The starting design was an antibody Fv modelled against a mostly helical face of an HD domain-containing protein from Lachnospiraceae.

Target: MGQVTYKEIKNLEEVNEYIRQGNEMLGALGFTDHSTEHALIVATKAGKILQKLNYGKRDIELAKIAGYLHDLGNCINSTDYAHLGALLAKDILKECGMNYTEIALVMNAIGSHDEKTGCAVNPISAALILADKTDVQTCGGSAWNAV

Starting design: VH: QVQLQQSDAELVKPGASVKISCKASGYTYTRYFMHWVKQKPEQGLEWIGYIVMYDGSTKYNEKFKGKATLTADKSSSTAYMQLNSLTSEDSAVYFCKMGATGYWGQGTTLTVSS VL: DIVMTQSQKFMSTSLGNRVSVTCKASQNVLEWLAWFQQKPGQSPKTLIYSGTDRFSGVPDRFTGSGSGTDFTLTINNVQSEDLAEYFCQQHNNYPLTFGGGTKLEIK

Computed backbone of the complex, before any changes:
Amino acid sequence: MGQVTYKEIKNLEEVNEYIRQGNEMLGALGFTDHSTEHALIVATKAGKILQKLNYGKRDIELAKIAGYLHDLGNCINSTDYAHLGALLAKDILKECGMNYTEIALVMNAIGSHDEKTGCAVNPISAALILADKTDVQTCGGSAWNAV
Amino acid sequence: QVQLQQSDAELVKPGASVKISCKASGYTYTRYFMHWVKQKPEQGLEWIGYIVMYDGSTKYNEKFKGKATLTADKSSSTAYMQLNSLTSEDSAVYFCKMGATGYWGQGTTLTVSS
Amino acid sequence: DIVMTQSQKFMSTSLGNRVSVTCKASQNVLEWLAWFQQKPGQSPKTLIYSGTDRFSGVPDRFTGSGSGTDFTLTINNVQSEDLAEYFCQQHNNYPLTFGGGTKLEIK
């Protein structure tokens, strides 16, 4: 009843507007597609990775949420988008009533997903890195080691 | 339980303006978009636009730019739609809707008659 | 603007039957498709959003399927209270656009 779900998050108009605006900005700069289609794909893949590894239903949900929100920061800045996206996600998830422990897990996953600066430290962040098809060499290790 | 309560039916003359209200209750999330939809008998549904309740920003269907003006009072959780320069083509039932796919108000019937 | 087409304007069925209402988008809308039910003299009610997700309080005999351009609302075990008009709406692009509706009669 009180748990924030992937279905709820992917249908927030504020979220989808930020994703669309970030996609338009990156398209104007010649970057790859970061549309809601990409967000759906990454969310689905992150969830499937944890499902195949027999993680619990709530962990799978949090991975889907992190996957959907992972490029949120592109509406602000394409250079530091992971860290800015993590803070924007915190703001949105807090407004939705997500508990602070789960918010921290989603923030960590989003903030750590950039292949140049991120480090996978838990199953949710590792699943996101793998789902986004980023280079998984972070902090001297593979994202697979964190799952 | 979420409820959207719209203002009463209006009977107005051509050339007038009208302001329809939509008050939300039973929902604590403040960043929702309030959408407005027009329904004429025998003509389907048309999306008019939305207003973001939190900051008052709007987006309009190009067809309704200049016809409709959306405003909001966040403190009372009430959205407003003003329709200007009314003609018989504006006679319809107007709905507010919380979110693109969310809860619907009961509708406000507007009749524009000489 | 994305044109939403419901090719069947009227459908008739019997209590307990299974019916399918179809909706076609003029371009890819991914999964961003909603279904609404409007009973005579009432406002619409949301049944399905995001293609397959049931809105709060909607019975599980209502099922949404499809993605991209072709979508289906399936009503299993049709009940007398399902007498209504059913509309699809895409919510991928602005302006939001609706299908023309399908009236379901129960005989």

Numbering runs sequentially along each chain, and binder residues are marked VH or VL. All structures and binding outcomes here came from computational prediction, not measurement.

VH faced an acidic patch on the target. VH Y29 hydrogen-bonded to E14, VH R31 formed salt bridges with E14 and D91, and VH F33, H35 and A100 gathered around E13. On the light-chain side, VL W32 lay against target K10, T36, L40 and Y68, while VL E31 paired with K10 and VL D53 with K7 and K10.

## Mutant 1: VL W32L

VL W32L, in CDR-L1, made binding far less likely, by the model. The tryptophan had supplied a broad packing surface and a hydrogen bond to target T36. Leucine is smaller and has no side-chain donor, which may be why the mutant could not be placed reliably. The starting sequence remained the working design.

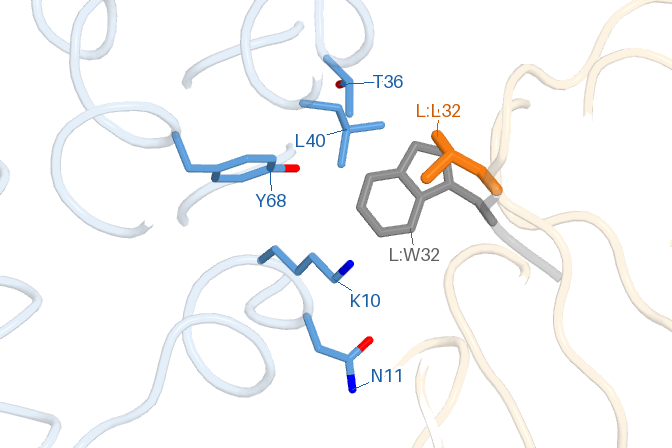
VL W32L beside target K10, T36, L40 and Y68, with the old side chain gray, the new one orange and target residues blue. Dashes in these pictures mark polar contacts in a single prediction; the text counts only contacts that most of the models share.

## Mutant 2: VH F33K

With VH F33K in CDR-H1, predicted binding was much weaker, and the mutation was dropped. The phenyl ring had rested on target E13 and E14, whereas lysine gave no dependable pose. A positive charge might seem suited to glutamates, but here it apparently could not replace a flat packing surface.

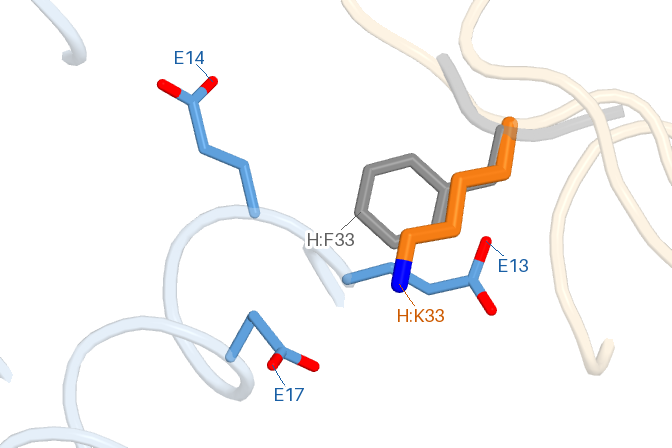
VH F33K with target E13, E14 and E17.

## Mutant 3: VL L30I

The CDR-L1 mutant VL L30I was predicted to bind more tightly and became the working design. Both isomers packed against target E37, so the contacts did not explain the gain. Isoleucine branches nearer the backbone and may have steadied the loop.

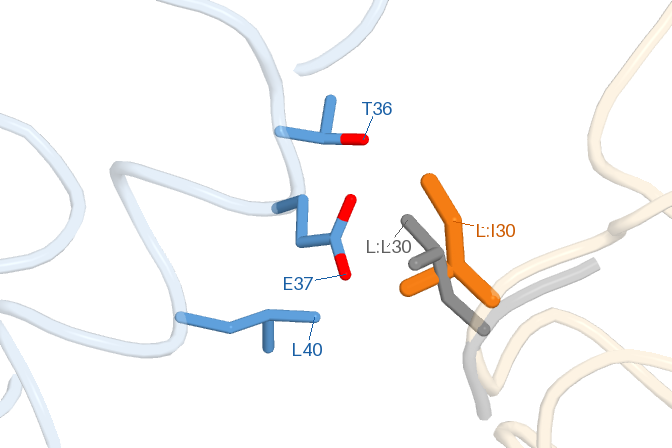
VL L30I near target T36, E37 and L40.

## Mutant 4: VL W32F

VL W32F weakened predicted binding and was not kept. Phenylalanine still touched target T36 and L40 but lost Y68 and the hydrogen bond to T36, while VH A100 gained packing against target E13. The site seemed to favor the reach and NH donor of an indole over aromatic character alone.

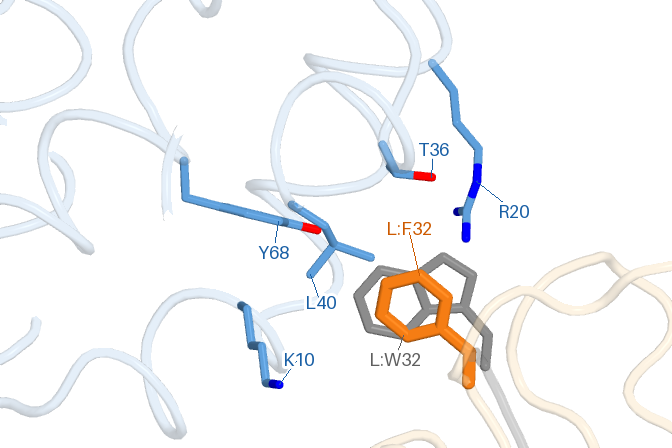
VL W32F among target K10, R20, T36, L40 and Y68.

## Mutant 5: VH F33Y, VH A100S, VL I30L

Combining VH F33Y, VH A100S and VL I30L left the Fv less likely to bind, by the model, so the working design stood. The tyrosine touched target E14 as well as E13, the CDR-H3 serine preserved a backbone hydrogen bond to E13, and the leucine still met E37. Nothing in these contacts explained the decline, though undoing VL L30I plausibly contributed.

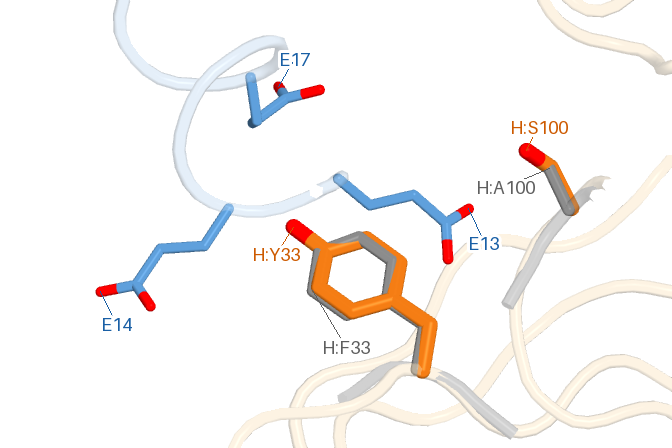
VH F33Y and A100S with target E13, E14 and E17.

## Mutant 6: VH Y29T, VH R31K, VL D53Y

Predicted binding fell sharply with VH Y29T, VH R31K and VL D53Y, and all were discarded. No credible pose emerged. The mutations removed a ring that had lain against target L12, E95 and C96, shortened the cation bridging E14 and D91, and neutralized the CDR-L2 partner of K7 and K10. Any of these could have been responsible.

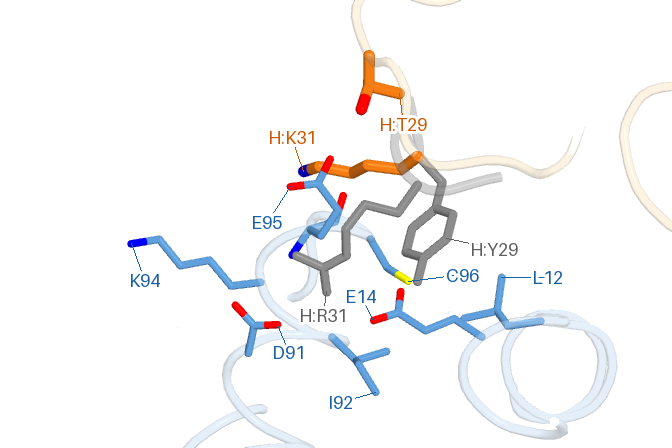
VH R31K and Y29T, laid onto the earlier design's pose, near target L12, E14, D91 and E95.

## Mutant 7: VH R31K, VL I30H, VL H91Q

The mutant carrying VH R31K, VL I30H and VL H91Q was far less likely to bind, by the model, and was set aside. Its position on the target was uncertain. Previously VL I30 had met target E37, and VL H91 in CDR-L3 had only grazed N11 and R20. Lysine may span target E14 and D91 less well than arginine's forked guanidinium, but that mutation was never tested alone.

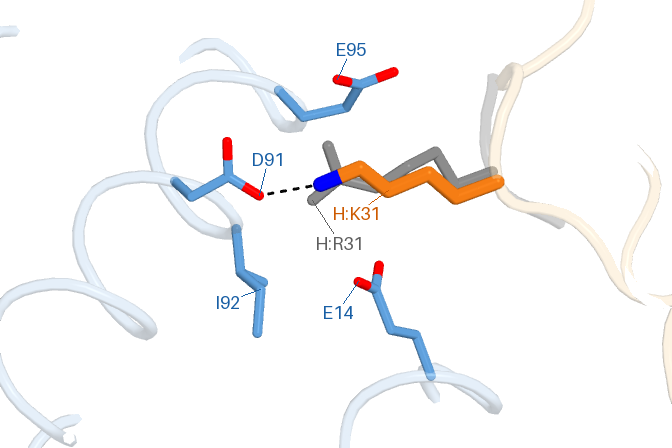
VH R31K with target E14, D91, I92 and E95.

## Mutant 8: VH Y29H, VH A100R, VL D53W

Together, VH Y29H, VH A100R and VL D53W gave weaker predicted binding and were not retained. The Fv adopted a different pose, with the histidine against target V121, the tryptophan against K133, and the arginine on W144 and hydrogen-bonded to the V147 backbone. Lost salt bridges to target K7 and K10, or crowding near E13, may have disfavored the original site.

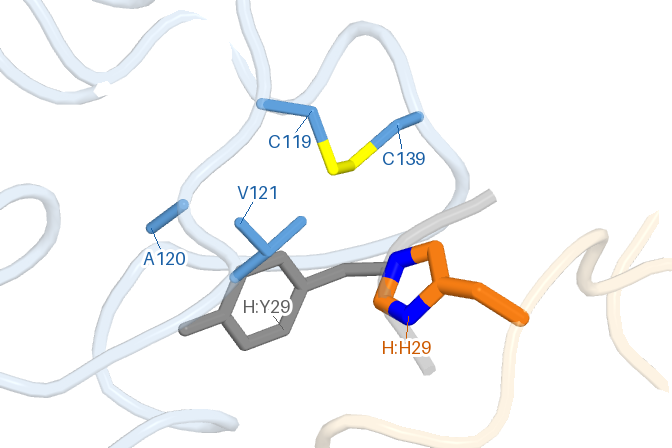
VH Y29H near target C119, A120, V121 and C139, with the old binder laid onto the new pose.

## Mutant 9: VH R31G

On its own, VH R31G made modelled binding far less likely, and the arginine stayed. Glycine left no side chain to pair with target E14 and D91 or rest on E95, and no reliable complex resulted. This suggested that the arginine anchored CDR-H1, although added loop flexibility could also have mattered.

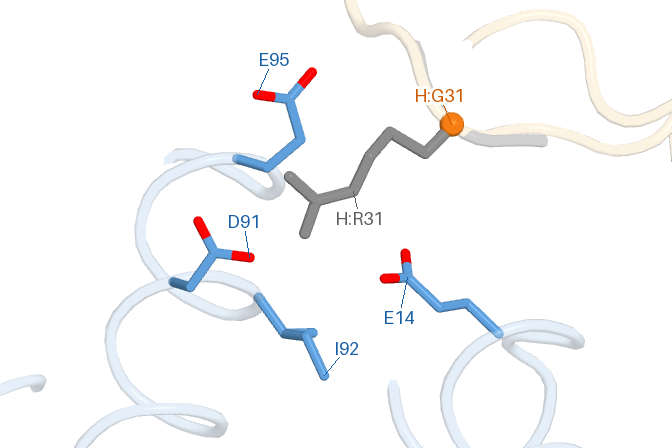
VH R31G, laid onto the earlier design's pose, with target E14, D91, I92 and E95.

## Mutant 10: VH Y32F, VH A100S, VL H91Y

Tighter binding was predicted for VH Y32F, VH A100S and VL H91Y, which all entered the working design. The serine added a hydrogen bond to target E13 alongside its backbone one. VL Y91 and VL S50 gained hydrogen bonds to target N11 as VH T101 lost its own, while VH residue 32 made no lasting contact in either form. The new polar contacts may have helped, but no single mutation could be credited.

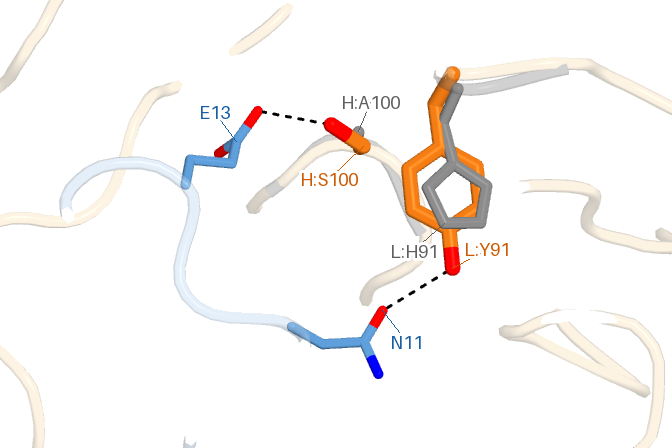
VH A100S and VL H91Y with target N11 and E13.

## Mutant 11: VL W32L

Repeated in this background, VL W32L was predicted to bind more weakly and was rejected. Leucine kept only packing against target T36, giving up that hydrogen bond and contact with K10, L40 and Y68. Target N11 also exchanged its bonds to VL S50 and Y91 for one to VH T101, hinting that the tryptophan helped position neighboring loops.

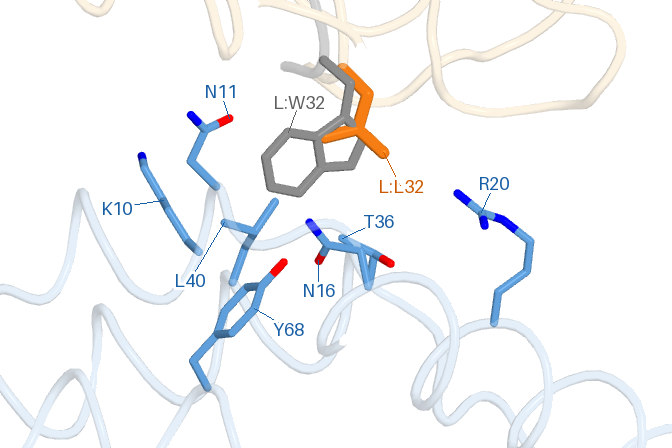
VL W32L among target K10, N11, T36, L40 and Y68.

## Mutant 12: VH T30K, G99K, T101N

VH T30K, G99K and T101N made binding more likely, by the model, and were carried forward. VH K30 traded threonine's hydrogen bonds to target E95 for packing. In CDR-H3, VH K99 lay against target E13, which glycine had scarcely reached, and VH N101 gained a hydrogen bond to N11. Target E13 acquired a bond to the VH F33 backbone but lost its packing with VH H35 and its extra bond to VH S100. The lysines may have complemented the acidic patch, although neither formed a salt bridge and no mutation was isolated.

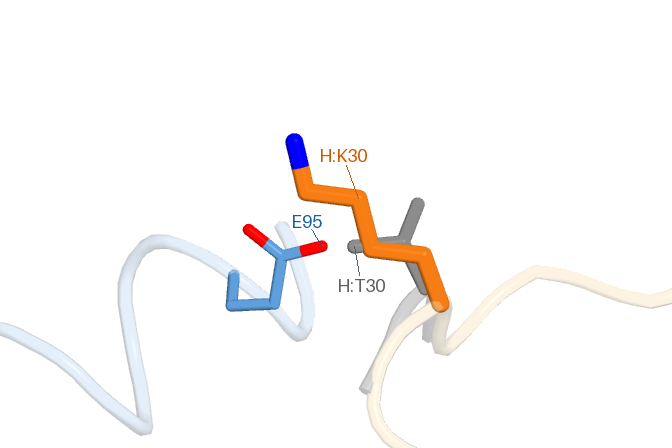
VH T30K beside target E95.

## Mutant 13: VH Y29R, VL Y91E, VL Y94L

With VH Y29R, VL Y91E and VL Y94L, the Fv was predicted to bind far more weakly, and none was adopted. Arginine formed a salt bridge with target E95 but gave up tyrosine's packing and its hydrogen bond to E14. VH K30 lost contact with E95, and VH F33 and S100 lost backbone bonds to E13. Both CDR-L3 positions had been marginal contacts. The new charge pair apparently could not offset the wider loosening.

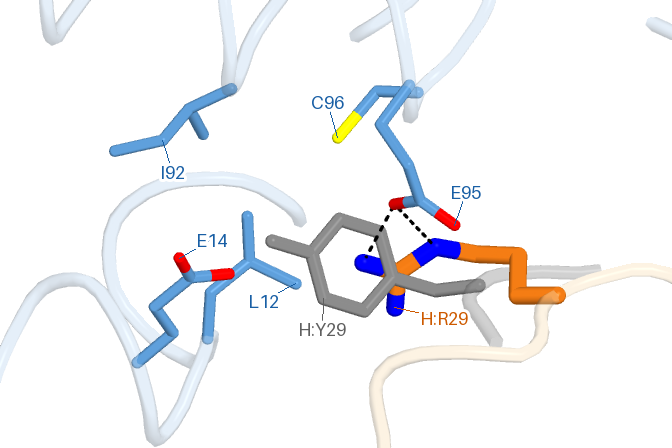
VH Y29R with target L12, E14, I92, E95 and C96.

## Mutant 14: VH Y29W, VH H35R, VL D53Q

The model rated VH Y29W, VH H35R and VL D53Q together as far less likely to bind, leaving the working design unchanged. The mutant had no well-defined pose. Bulkier residues replaced the hydrogen-bond partners of target E14 and E13, and glutamine lacked the charge for K7 and K10, so both crowding and lost attraction were plausible causes.

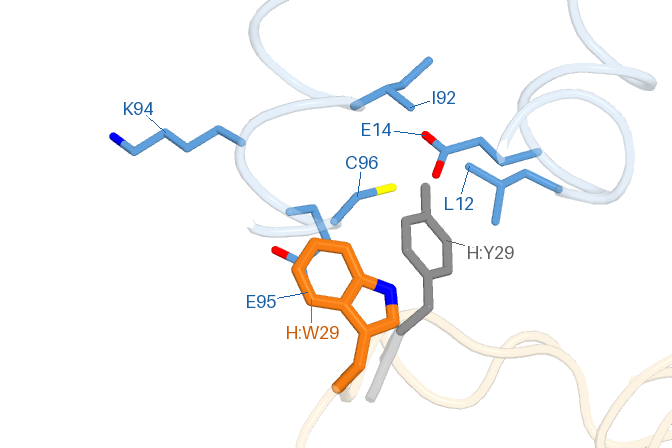
VH Y29W, laid onto the earlier design's pose, near target L12, E14, E95 and C96.

## What the target favored

Mutant 12 was the best design overall, predicted to bind far more tightly than the start and with a confidently modelled interface. It carried VH T30K, Y32F, G99K, A100S and T101N, with VL L30I and H91Y.

Final design: VH: QVQLQQSDAELVKPGASVKISCKASGYTYKRFFMHWVKQKPEQGLEWIGYIVMYDGSTKYNEKFKGKATLTADKSSSTAYMQLNSLTSEDSAVYFCKMKSNGYWGQGTTLTVSS VL: DIVMTQSQKFMSTSLGNRVSVTCKASQNVIEWLAWFQQKPGQSPKTLIYSGTDRFSGVPDRFTGSGSGTDFTLTINNVQSEDLAEYFCQQYNNYPLTFGGGTKLEIK

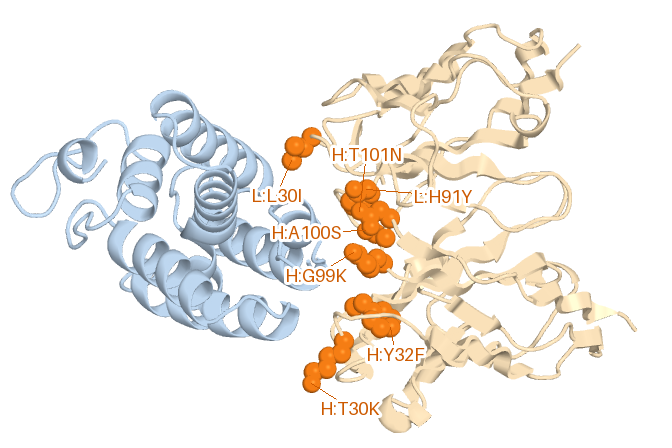
The final complex, with the target pale blue, the binder pale orange and side chains that differ from the start as orange spheres.

The predictions most clearly favored tryptophan at VL 32 against target T36, L40 and Y68, arginine at VH 31 between E14 and D91, phenylalanine over lysine at VH 33, and isoleucine over leucine at VL 30. Less directly, combined mutations supported keeping VH Y29, VH H35 and the acidic VL D53, with hydrogen-bond partners for target N11 and E13 and lysines at VH 30 and 99. They argued against shrinking the anchoring side chains, or exchanging a well-packed ring for a positive charge merely because the neighboring target residues were acidic.